Scientist: What is the target?

Colleague: A nitroreductase from Rhodobacterales, possibly just one domain of it. No binding has been measured; every structure and outcome here is a computed prediction.

Target sequence: MSAIETLVEIMSDRYSCRAFLPDPVPDTDLVRIVETARHVPSWCNAQPWQVEITRGAATDRLRDSLQKTVLAGTPPAPDLDWPAKYTGDYAERRRTCGFQLYDAVGIEKSDRAGRAAQMMRNYAFFDAPHVAIIHSPSELGPYGAMDTGGFVAAFTLAATALGVATIPQAAIAAYAPQLKAHLGIGDDRLILCAISLGYADKDAPANSFRTERAEAADILRWHDT

Scientist: The binder is a 91-residue miniprotein.

Starting sequence: GDEFEEYIEFIKEQVKNVKDMDIDERYELFLLILEEFNDIDDDDELLELLEEAIKEAKEEGSEKDEINFVRLLQLFVQEMKDDGFDMDEFE

The predicted pose of the binder on its target:
């Protein structure tokens, strides 16, 4: 198999896992994921990414702390502003993806409690045995975050190549102050996302769908005159 | 009208002792209240109702935990208003 065929296979096999087995990932594989992802480029080679990974009881403590924070009604305070809304094609793609999930798990649109329960699984890390908290320096602003987005993509691809499932989550970053206090992360860092990771429960209905991609012809526009 | 005010009083009564509830009890209460409001089809009407409940709770000197719990309900209803659900995961 050619290098490009291998890369395409990994890129297309990766998906966002919403149900995990409890089995821990070996430390050597967790390190290997980071050893692979560190090769991504960055502006001026600044390498702004930092990763906090939990394991064992530390994952349970963070999960419990986060669920307590959410259920106390703590106001969200993300370091990065989320889009105020999605419009046009972006809104349609978001809606399509969401209906795939709710169809897969059998939740009707009218079932507010069921939908809220599914949303709440984010804060339980979808039962994952590990979570990675990803952050970049505030001084590097949007370009530092863009570099770190490349690291996140490579992290998920490296995990996929090792048979480890992932889901990067913006919802967790809403509680940046609490994450920083819990993990000892300084106020000079921006919490960008969490990545829940472990081995997929491949039989879980939440893992039965895959998201679509726009065609290359819809992405690429040539300029030859 | 009278039903709007009855829902407000229901919310205030349900959250009265939330300070003494553990995580599991809070979660079950959260789902219970959302289930009780399935008959309110209009998310904007439900959001207005929750805002009025917060206003009345503040005027009555309700505990911070009670007010924050109603804000949690607002947060989730607002997220669900955006045409059926929240998909903030990196797909």
């Amino acid at each position: 198999m050619s290098a490009i065929e291998t890369l395409v296979e990994i890129m297309s096999d990766r998906y966002s896992c919403r149900a995990f087995l409890p089995d821990p990932v070996p430390d050597t594989d967790l390190v290997r994921i980071v050893e692979t992802a560190r090769h991504v480029p960055s502006w001026c080679n600044a390498q702004p990414w930092q990763v906090e990974i939990t394991r064992g009881a530390a994952t349970d403590r963070l999960r419990d702390s986060l669920q307590k924070t959410v259920l106390a009604g703590t106001p969200p305070a993300p370091d990065l502003d989320w889009p105020a809304k999605y419009t046009g094609d972006y809104a349609e793609r978001r809606r399509t993806c969401g209906f795939q999930l709710y169809d897969a798990v059998g939740i009707e649109k009218s079932d507010r409690a069921g939908r809220a329960a599914q949303m709440m699984r984010n804060y339980a890390f979808f039962d994952a045995p590990h979570v990675a908290i990803i952050h970049s320096p505030s001084e590097l602003g949007p370009y530092g975050a863009m570099d770190t987005g490349g690291f996140v993509a490579a992290f998920t691809l490296a995990a996929t190549a090792l048979g480890v499932a992932t889901i990067p989550q913006a919802a967790i970053a809403a509680y940046a102050p609490q994450l920083k206090a819990h993990l000892g992360i300084g106020d000079d860092r921006l919490i960008l996302c969490a990545i829940s990771l472990g081995y997929a429960d491949k039989d879980a209905p939440a893992n039965s769908f895959r998201t679509e991609r726009a065609e290359a012809a819809d992405i690429l526009r040539w300029h030859d005159t | 009208g009278d039903e709007f005010e009855e829902y407000i009083e229901f919310i205030k009564e349900q959250v009265k002792n939330v300070k003494d509830m553990d995580i599991d009890e809070r979660y079950e209460l959260f789902l219970l209240i959302l289930e009780e409001f399935n008959d309110i089809d209009d998310d904007d009407e439900l959001l207005e109702l929750l805002e009025e409940a917060i206003k009345e709770a503040k005027e009555e000197g309700s505990e911070k935990d009670e007010i924050n719990f109603v804000r949690l309900l607002q947060l989730f209803v607002q997220e669900m208003k955006d045409d059926g659900f929240d998909m903030d995961e990196f797909e």

Which site does it cover?

Colleague: Binder helices 2 and 4 lie against the target's L71 and the helical stretch from R112 to M120. The binder's acidic tail continues past the target's R18 and along its strand around P168.

Scientist: Briefly, how does I23T/F85G change binding?

Colleague: It boosts predicted binding, so this mutant becomes the parent sequence. In helix 2, threonine rests on the target's Q67, where isoleucine touched K68. In the tail, F85 packs on the target's G98 and Y102, while glycine only grazes R94. Glycine may let the tail settle more comfortably, but neither change can be credited alone.

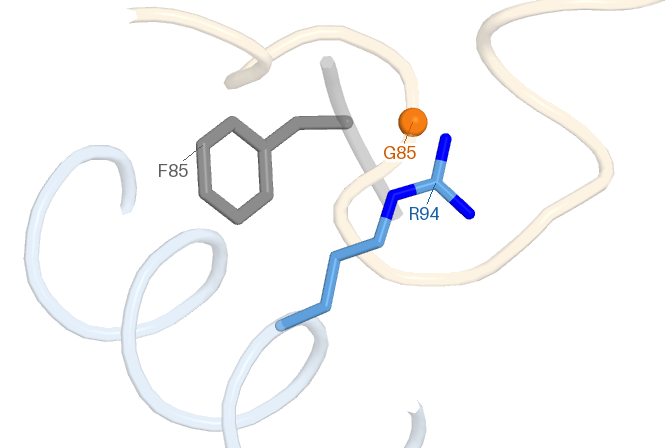
F85G near the target's R94, with the old binder overlaid on the new pose, the old side chain gray, the new residue orange and target residues blue. Throughout, dashed lines are the polar contacts of just the one model drawn; the text counts only contacts that most of the models share.

Scientist: If E79N/D82E were made, would binding suffer?

Colleague: No, it is predicted to hold steady. Position 79 in helix 4 leans on the target's M119 with or without its charge, and either acid at loop position 82 merely brushes the target's R94. The parent sequence stays.

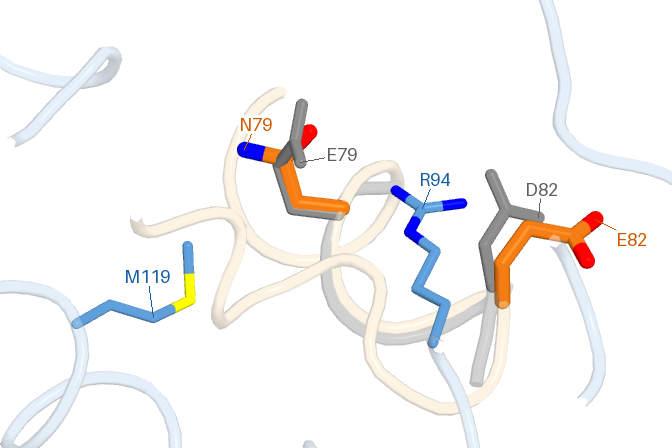
E79N/D82E with the target's R94 and M119.

Scientist: Does T23Q/D88E make the binder stick better?

Colleague: No, modelled binding stays roughly level. Glutamine keeps the target's Q67 and reaches L71. The longer tail acid retains the salt bridge to the target's R94 and adds contacts with W82, Y86 and the A170 backbone. Those extras bring no clear benefit, so neither change is kept.

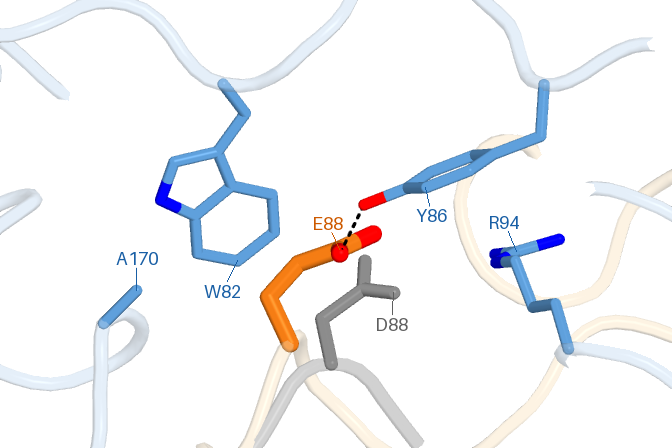
D88E with the target's W82, Y86, R94 and A170.

Scientist: Does D83R/G85K lose or gain affinity relative to the parent sequence?

Colleague: It loses predicted affinity and is dropped. The binder's D83 packs on the target's R95 and F99 and forms a salt bridge with K109. Arginine gives that up, and both it and the lysine replacing G85 put positive charge beside the target's R94. Repulsion and the lost bridge are plausible causes.

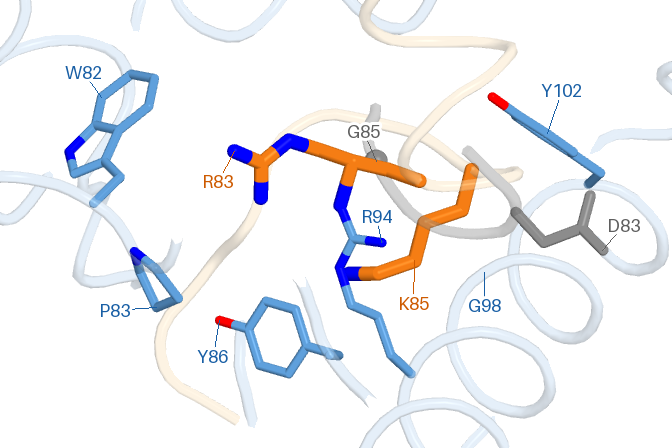
D83R/G85K with the target's W82, R94, G98 and Y102, the old binder overlaid on the new pose.

Scientist: How's binding affected by F30Y/D42N?

Colleague: Negatively, in the prediction, so the parent sequence stands. In helix 2, tyrosine covers the target's A116 and M120 as phenylalanine does, but its hydroxyl may suit that nonpolar patch poorly. In the following loop, asparagine loses the acid's faint contact with the target's R112. The binder's L34 also leaves A113. Either change could be responsible.

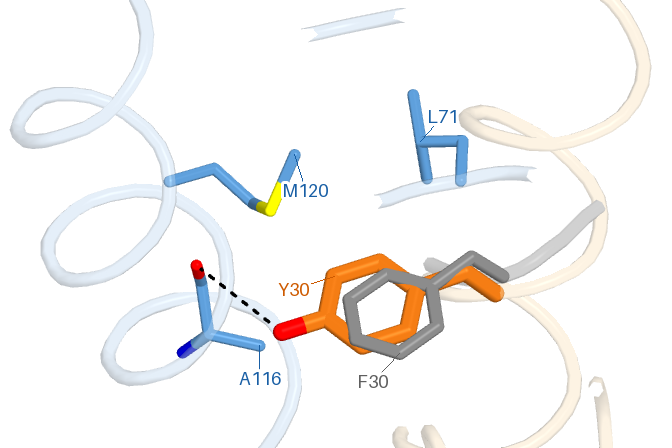
F30Y with the target's L71, A116 and M120.

Scientist: What does E35K/M87R do to binding?

Colleague: It leaves predicted binding as is. Position 35 in helix 2 only skims the target's A113, and tail position 87 has no consistent partner before or after, so the new charges probably have little to act on. Neither is retained.

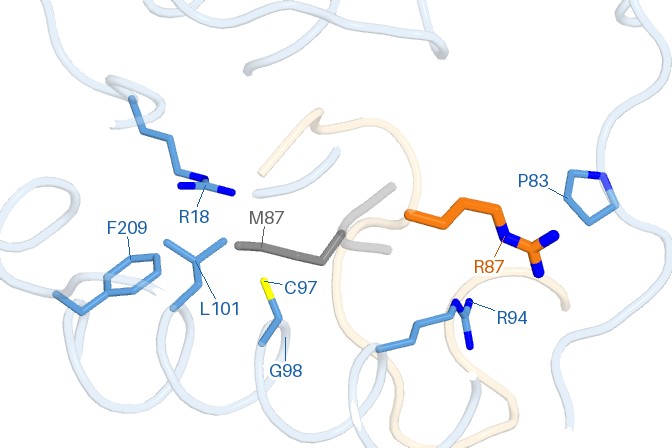
M87R with the target's R18, R94, C97 and L101.

Scientist: Would N38L/D88R hurt binding?

Colleague: No, it is expected to hold steady, and the parent sequence remains. Leucine in helix 2 cannot make N38's hydrogen bond to the target's R112 backbone. Arginine loses the salt bridge to the target's R94, but packs on W82 and pairs its backbone with A170 and A171. Gains may offset losses.

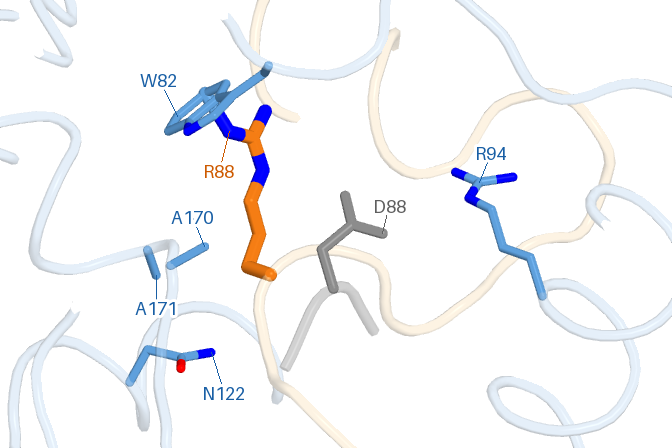
D88R with the target's W82, R94, A170 and A171.

Scientist: Does N38I/D86I tighten the grip?

Colleague: No, computed binding stays about where it was, so both are set aside. The binder again loses N38's hydrogen bond. In the tail, D86 hardly reaches the target's Y102 and M119, while isoleucine nestles against C97, G98 and L101. That suits a nonpolar side chain, yet the pair yields no net advantage.

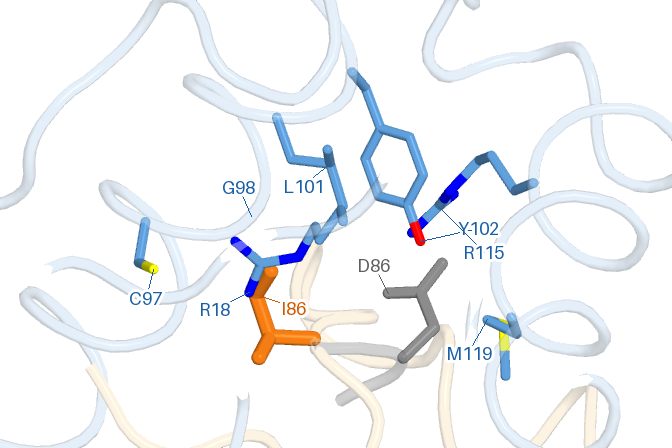
D86I with the target's C97, G98, L101, Y102 and M119.

Scientist: Is affinity lost or gained with D86R/F90H?

Colleague: Neither is predicted, and the parent sequence stays. Arginine's long side chain lies on the target's L101 and M119, which aspartate scarcely engages. Near the tail's end, histidine loses F90's backbone pairing with the target's P168, but still packs there and bonds to S16 through its backbone. A polar ring seems tolerable.

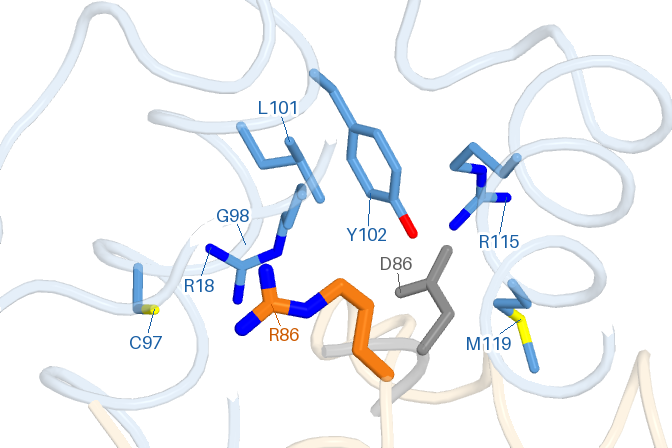
D86R with the target's L101, Y102 and M119.

Scientist: How's binding affected by N38R/E91F?

Colleague: It isn't, really, according to the prediction. Arginine at 38 finds no lasting partner. The binder's terminal E91 has a salt bridge to the target's R18, backbone bonds to R14 and R213, and packing on C97 and T211, whereas phenylalanine sits loosely. The contacts don't explain why that costs so little. Neither change carries forward.

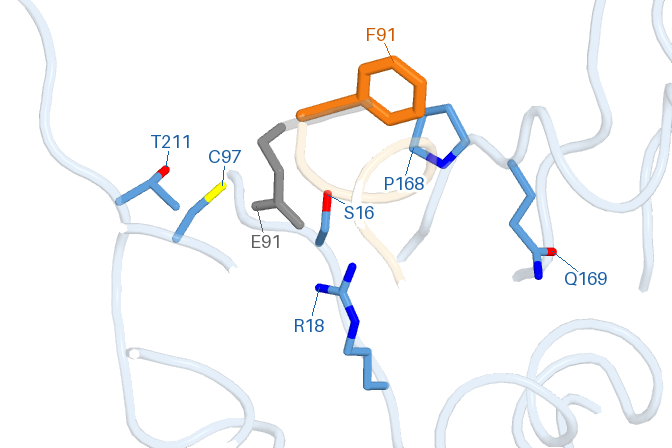
E91F with the target's S16, R18, C97 and T211.

Scientist: How does E79K/E89Q alter binding?

Colleague: It leaves modelled binding much the same, so the parent sequence is unchanged. Position 79 still rests on the target's M119, suggesting that its charge matters little. In the tail, glutamine keeps the target's I167 and trades Q169 packing for hydrogen bonds to R18 and N122.

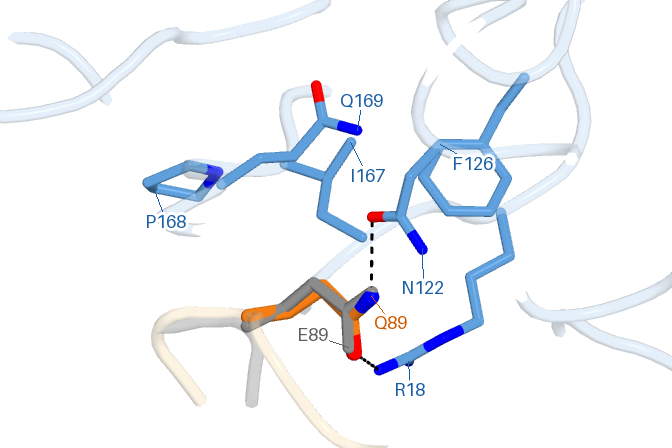
E89Q with the target's R18, N122, I167 and Q169.

Scientist: With D42S/F76L, would binding suffer?

Colleague: Yes, it is predicted to suffer, and the mutant is discarded. F76 in helix 4 packs on the target's A116, M119 and M120, which the smaller leucine struggles to reach. The binder's L31 also slips off A113. Poorer filling is a likely cause, though serine removes an acid near the target's R112, and the earlier mutant lacking D42 also fared worse.

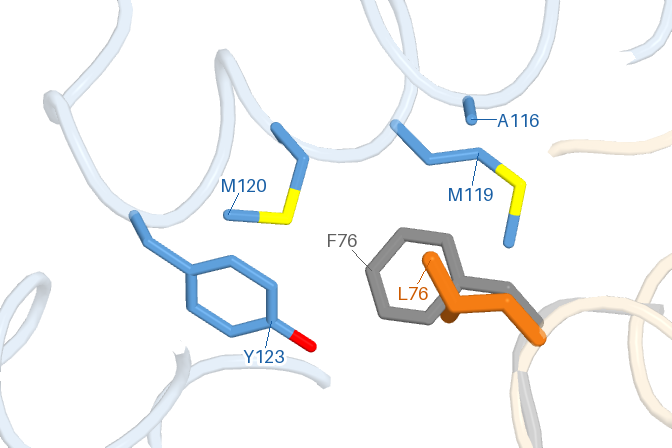
F76L with the target's A116, M119, M120 and Y123.

Scientist: Does M87N/E89D make it bind better?

Colleague: No, predicted binding is roughly unchanged. Where methionine has no regular partner, asparagine touches the target's L101 and hydrogen-bonds to Y102. Aspartate keeps the target's I167 and exchanges Q169 for a salt bridge with R18. These pairings make chemical sense but bring no evident gain, so neither is adopted.

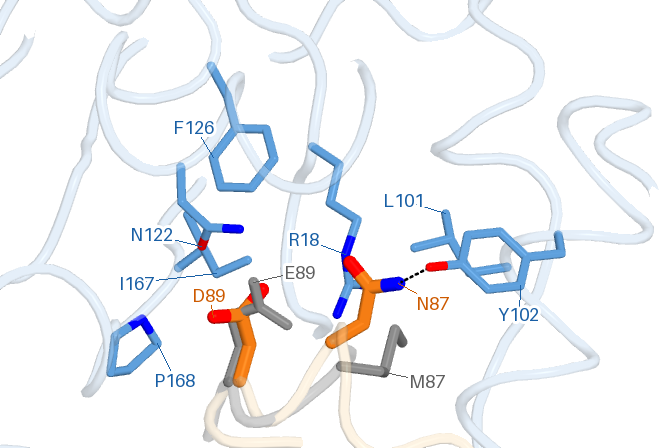
M87N/E89D with the target's R18, L101, Y102 and I167.

Scientist: Does L34D/E89L lose or gain affinity?

Colleague: Neither, in the prediction, so the parent sequence holds. Aspartate in helix 2 keeps the target's A113 but loses leucine's packing on R112. At 89, leucine lies on the target's I167 and Q169 just as glutamate does, suggesting that no charge is needed there.

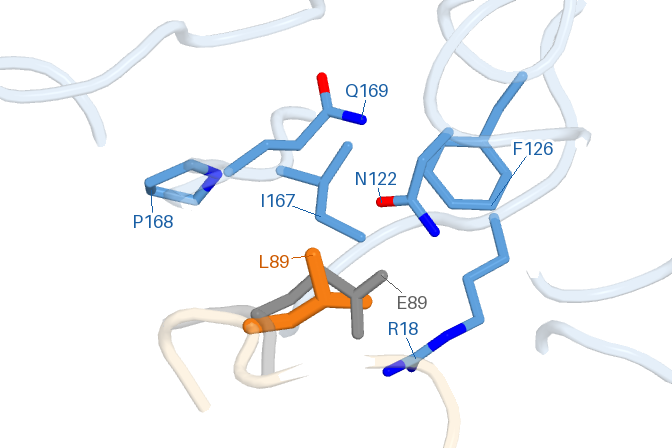
E89L with the target's R18, I167 and Q169.

Scientist: How's binding affected by R26K/F37N?

Colleague: Hardly at all, as modelled, and neither change is kept. Both lie in helix 2. Lysine still packs on the target's L71 but loses arginine's hydrogen bond to its backbone. Position 37 bonds to the target's R112 through its own backbone, which asparagine can do as well as phenylalanine.

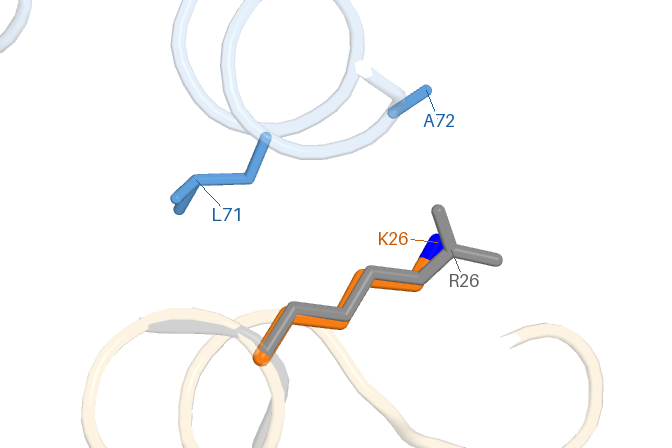
R26K with the target's L71 and A72.

Scientist: Briefly, what does D88P/E89V do to binding?

Colleague: It boosts predicted binding and becomes the new parent sequence. Proline gives up the salt bridge to the target's R94, packs on W82 and pairs its backbone with A170. Valine keeps the target's I167 but leaves Q169. Similar contacts appear in mutants with no gain, so perhaps these less flexible residues hold the tail in a suitable extended shape. Their separate contributions are unknown.

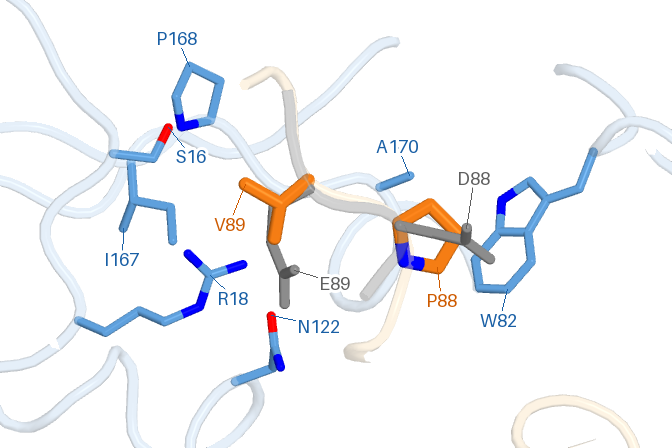
D88P/E89V with the target's W82, I167, P168 and A170.

Scientist: If F69L/E91N were made, would binding suffer?

Colleague: No, it is expected to hold, and the parent sequence stays. Position 69 in helix 4 only grazes the target's L71 either way. Asparagine turns E91's salt bridge with the target's R18 into a hydrogen bond and loses R14, but keeps C97, T211 and R213. A neutral polar end appears adequate.

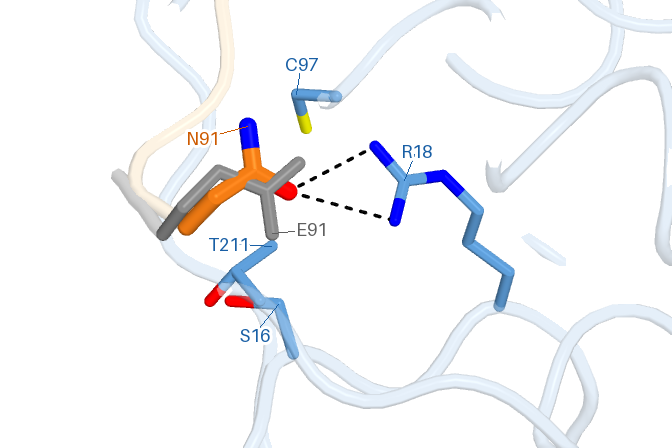
E91N with the target's S16, R18, C97 and T211.

Scientist: Does F90Y/E91N make the binder stick better?

Colleague: No, computed binding stays about the same. Tyrosine preserves F90's packing on the target's V152 and P168 and its backbone bonds to S16 and P168, so the hydroxyl seems to fit. Asparagine again hydrogen-bonds to the target's R18, this time losing T211 as well as R14. Neither is carried forward.

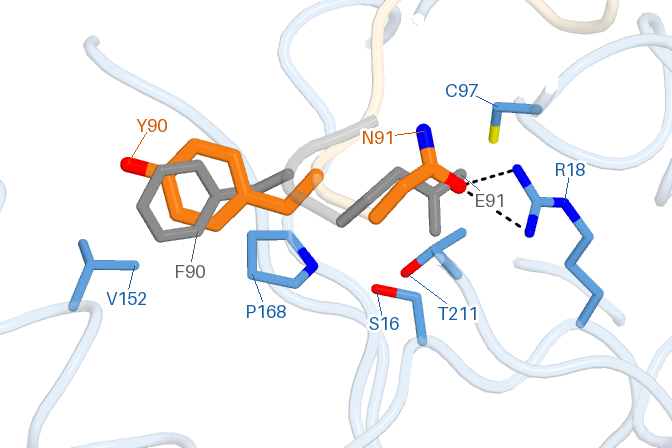
F90Y/E91N with the target's S16, R18, V152 and P168.

Scientist: Which design comes out best overall?

Colleague: The one carrying I23T/F85G/D88P/E89V. It is predicted to bind better than the start, with a confidently modelled interface.

Final sequence: GDEFEEYIEFIKEQVKNVKDMDTDERYELFLLILEEFNDIDDDDELLELLEEAIKEAKEEGSEKDEINFVRLLQLFVQEMKDDGGDMPVFE

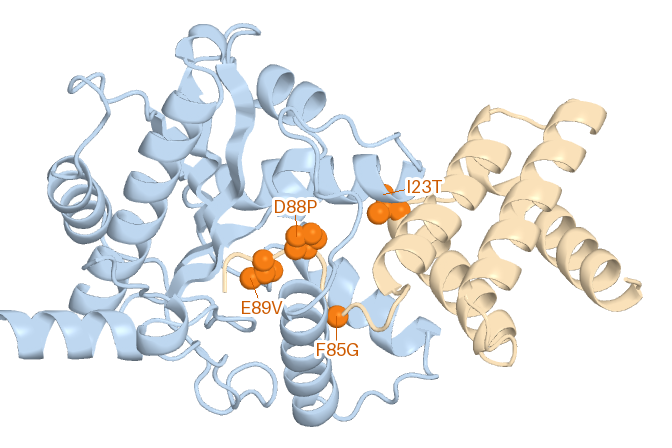
The final complex, with the target pale blue, the binder pale orange and side chains that differ from the start as orange spheres.

Scientist: So what does this target want from a binder?

Colleague: The predictions favor nonpolar helical faces, with the binder's Y27, F30, L31, L72, F76 and M80 covering the target's L71 and A113 to M120, and D43 pairing with R112. They also favor a tail with an acid at 83, glycine at 85 (alongside T23), proline and valine at 88 and 89, and a ring at 90 against the target's P168. Binder positions 38, 79, 86, 87 and 91 accept varied side chains.

The changes to avoid come from paired substitutions, so blame is uncertain: positive charges at binder positions 83 and 85, a hydroxyl on F30, a smaller side chain at 76, and removing the acid at 42.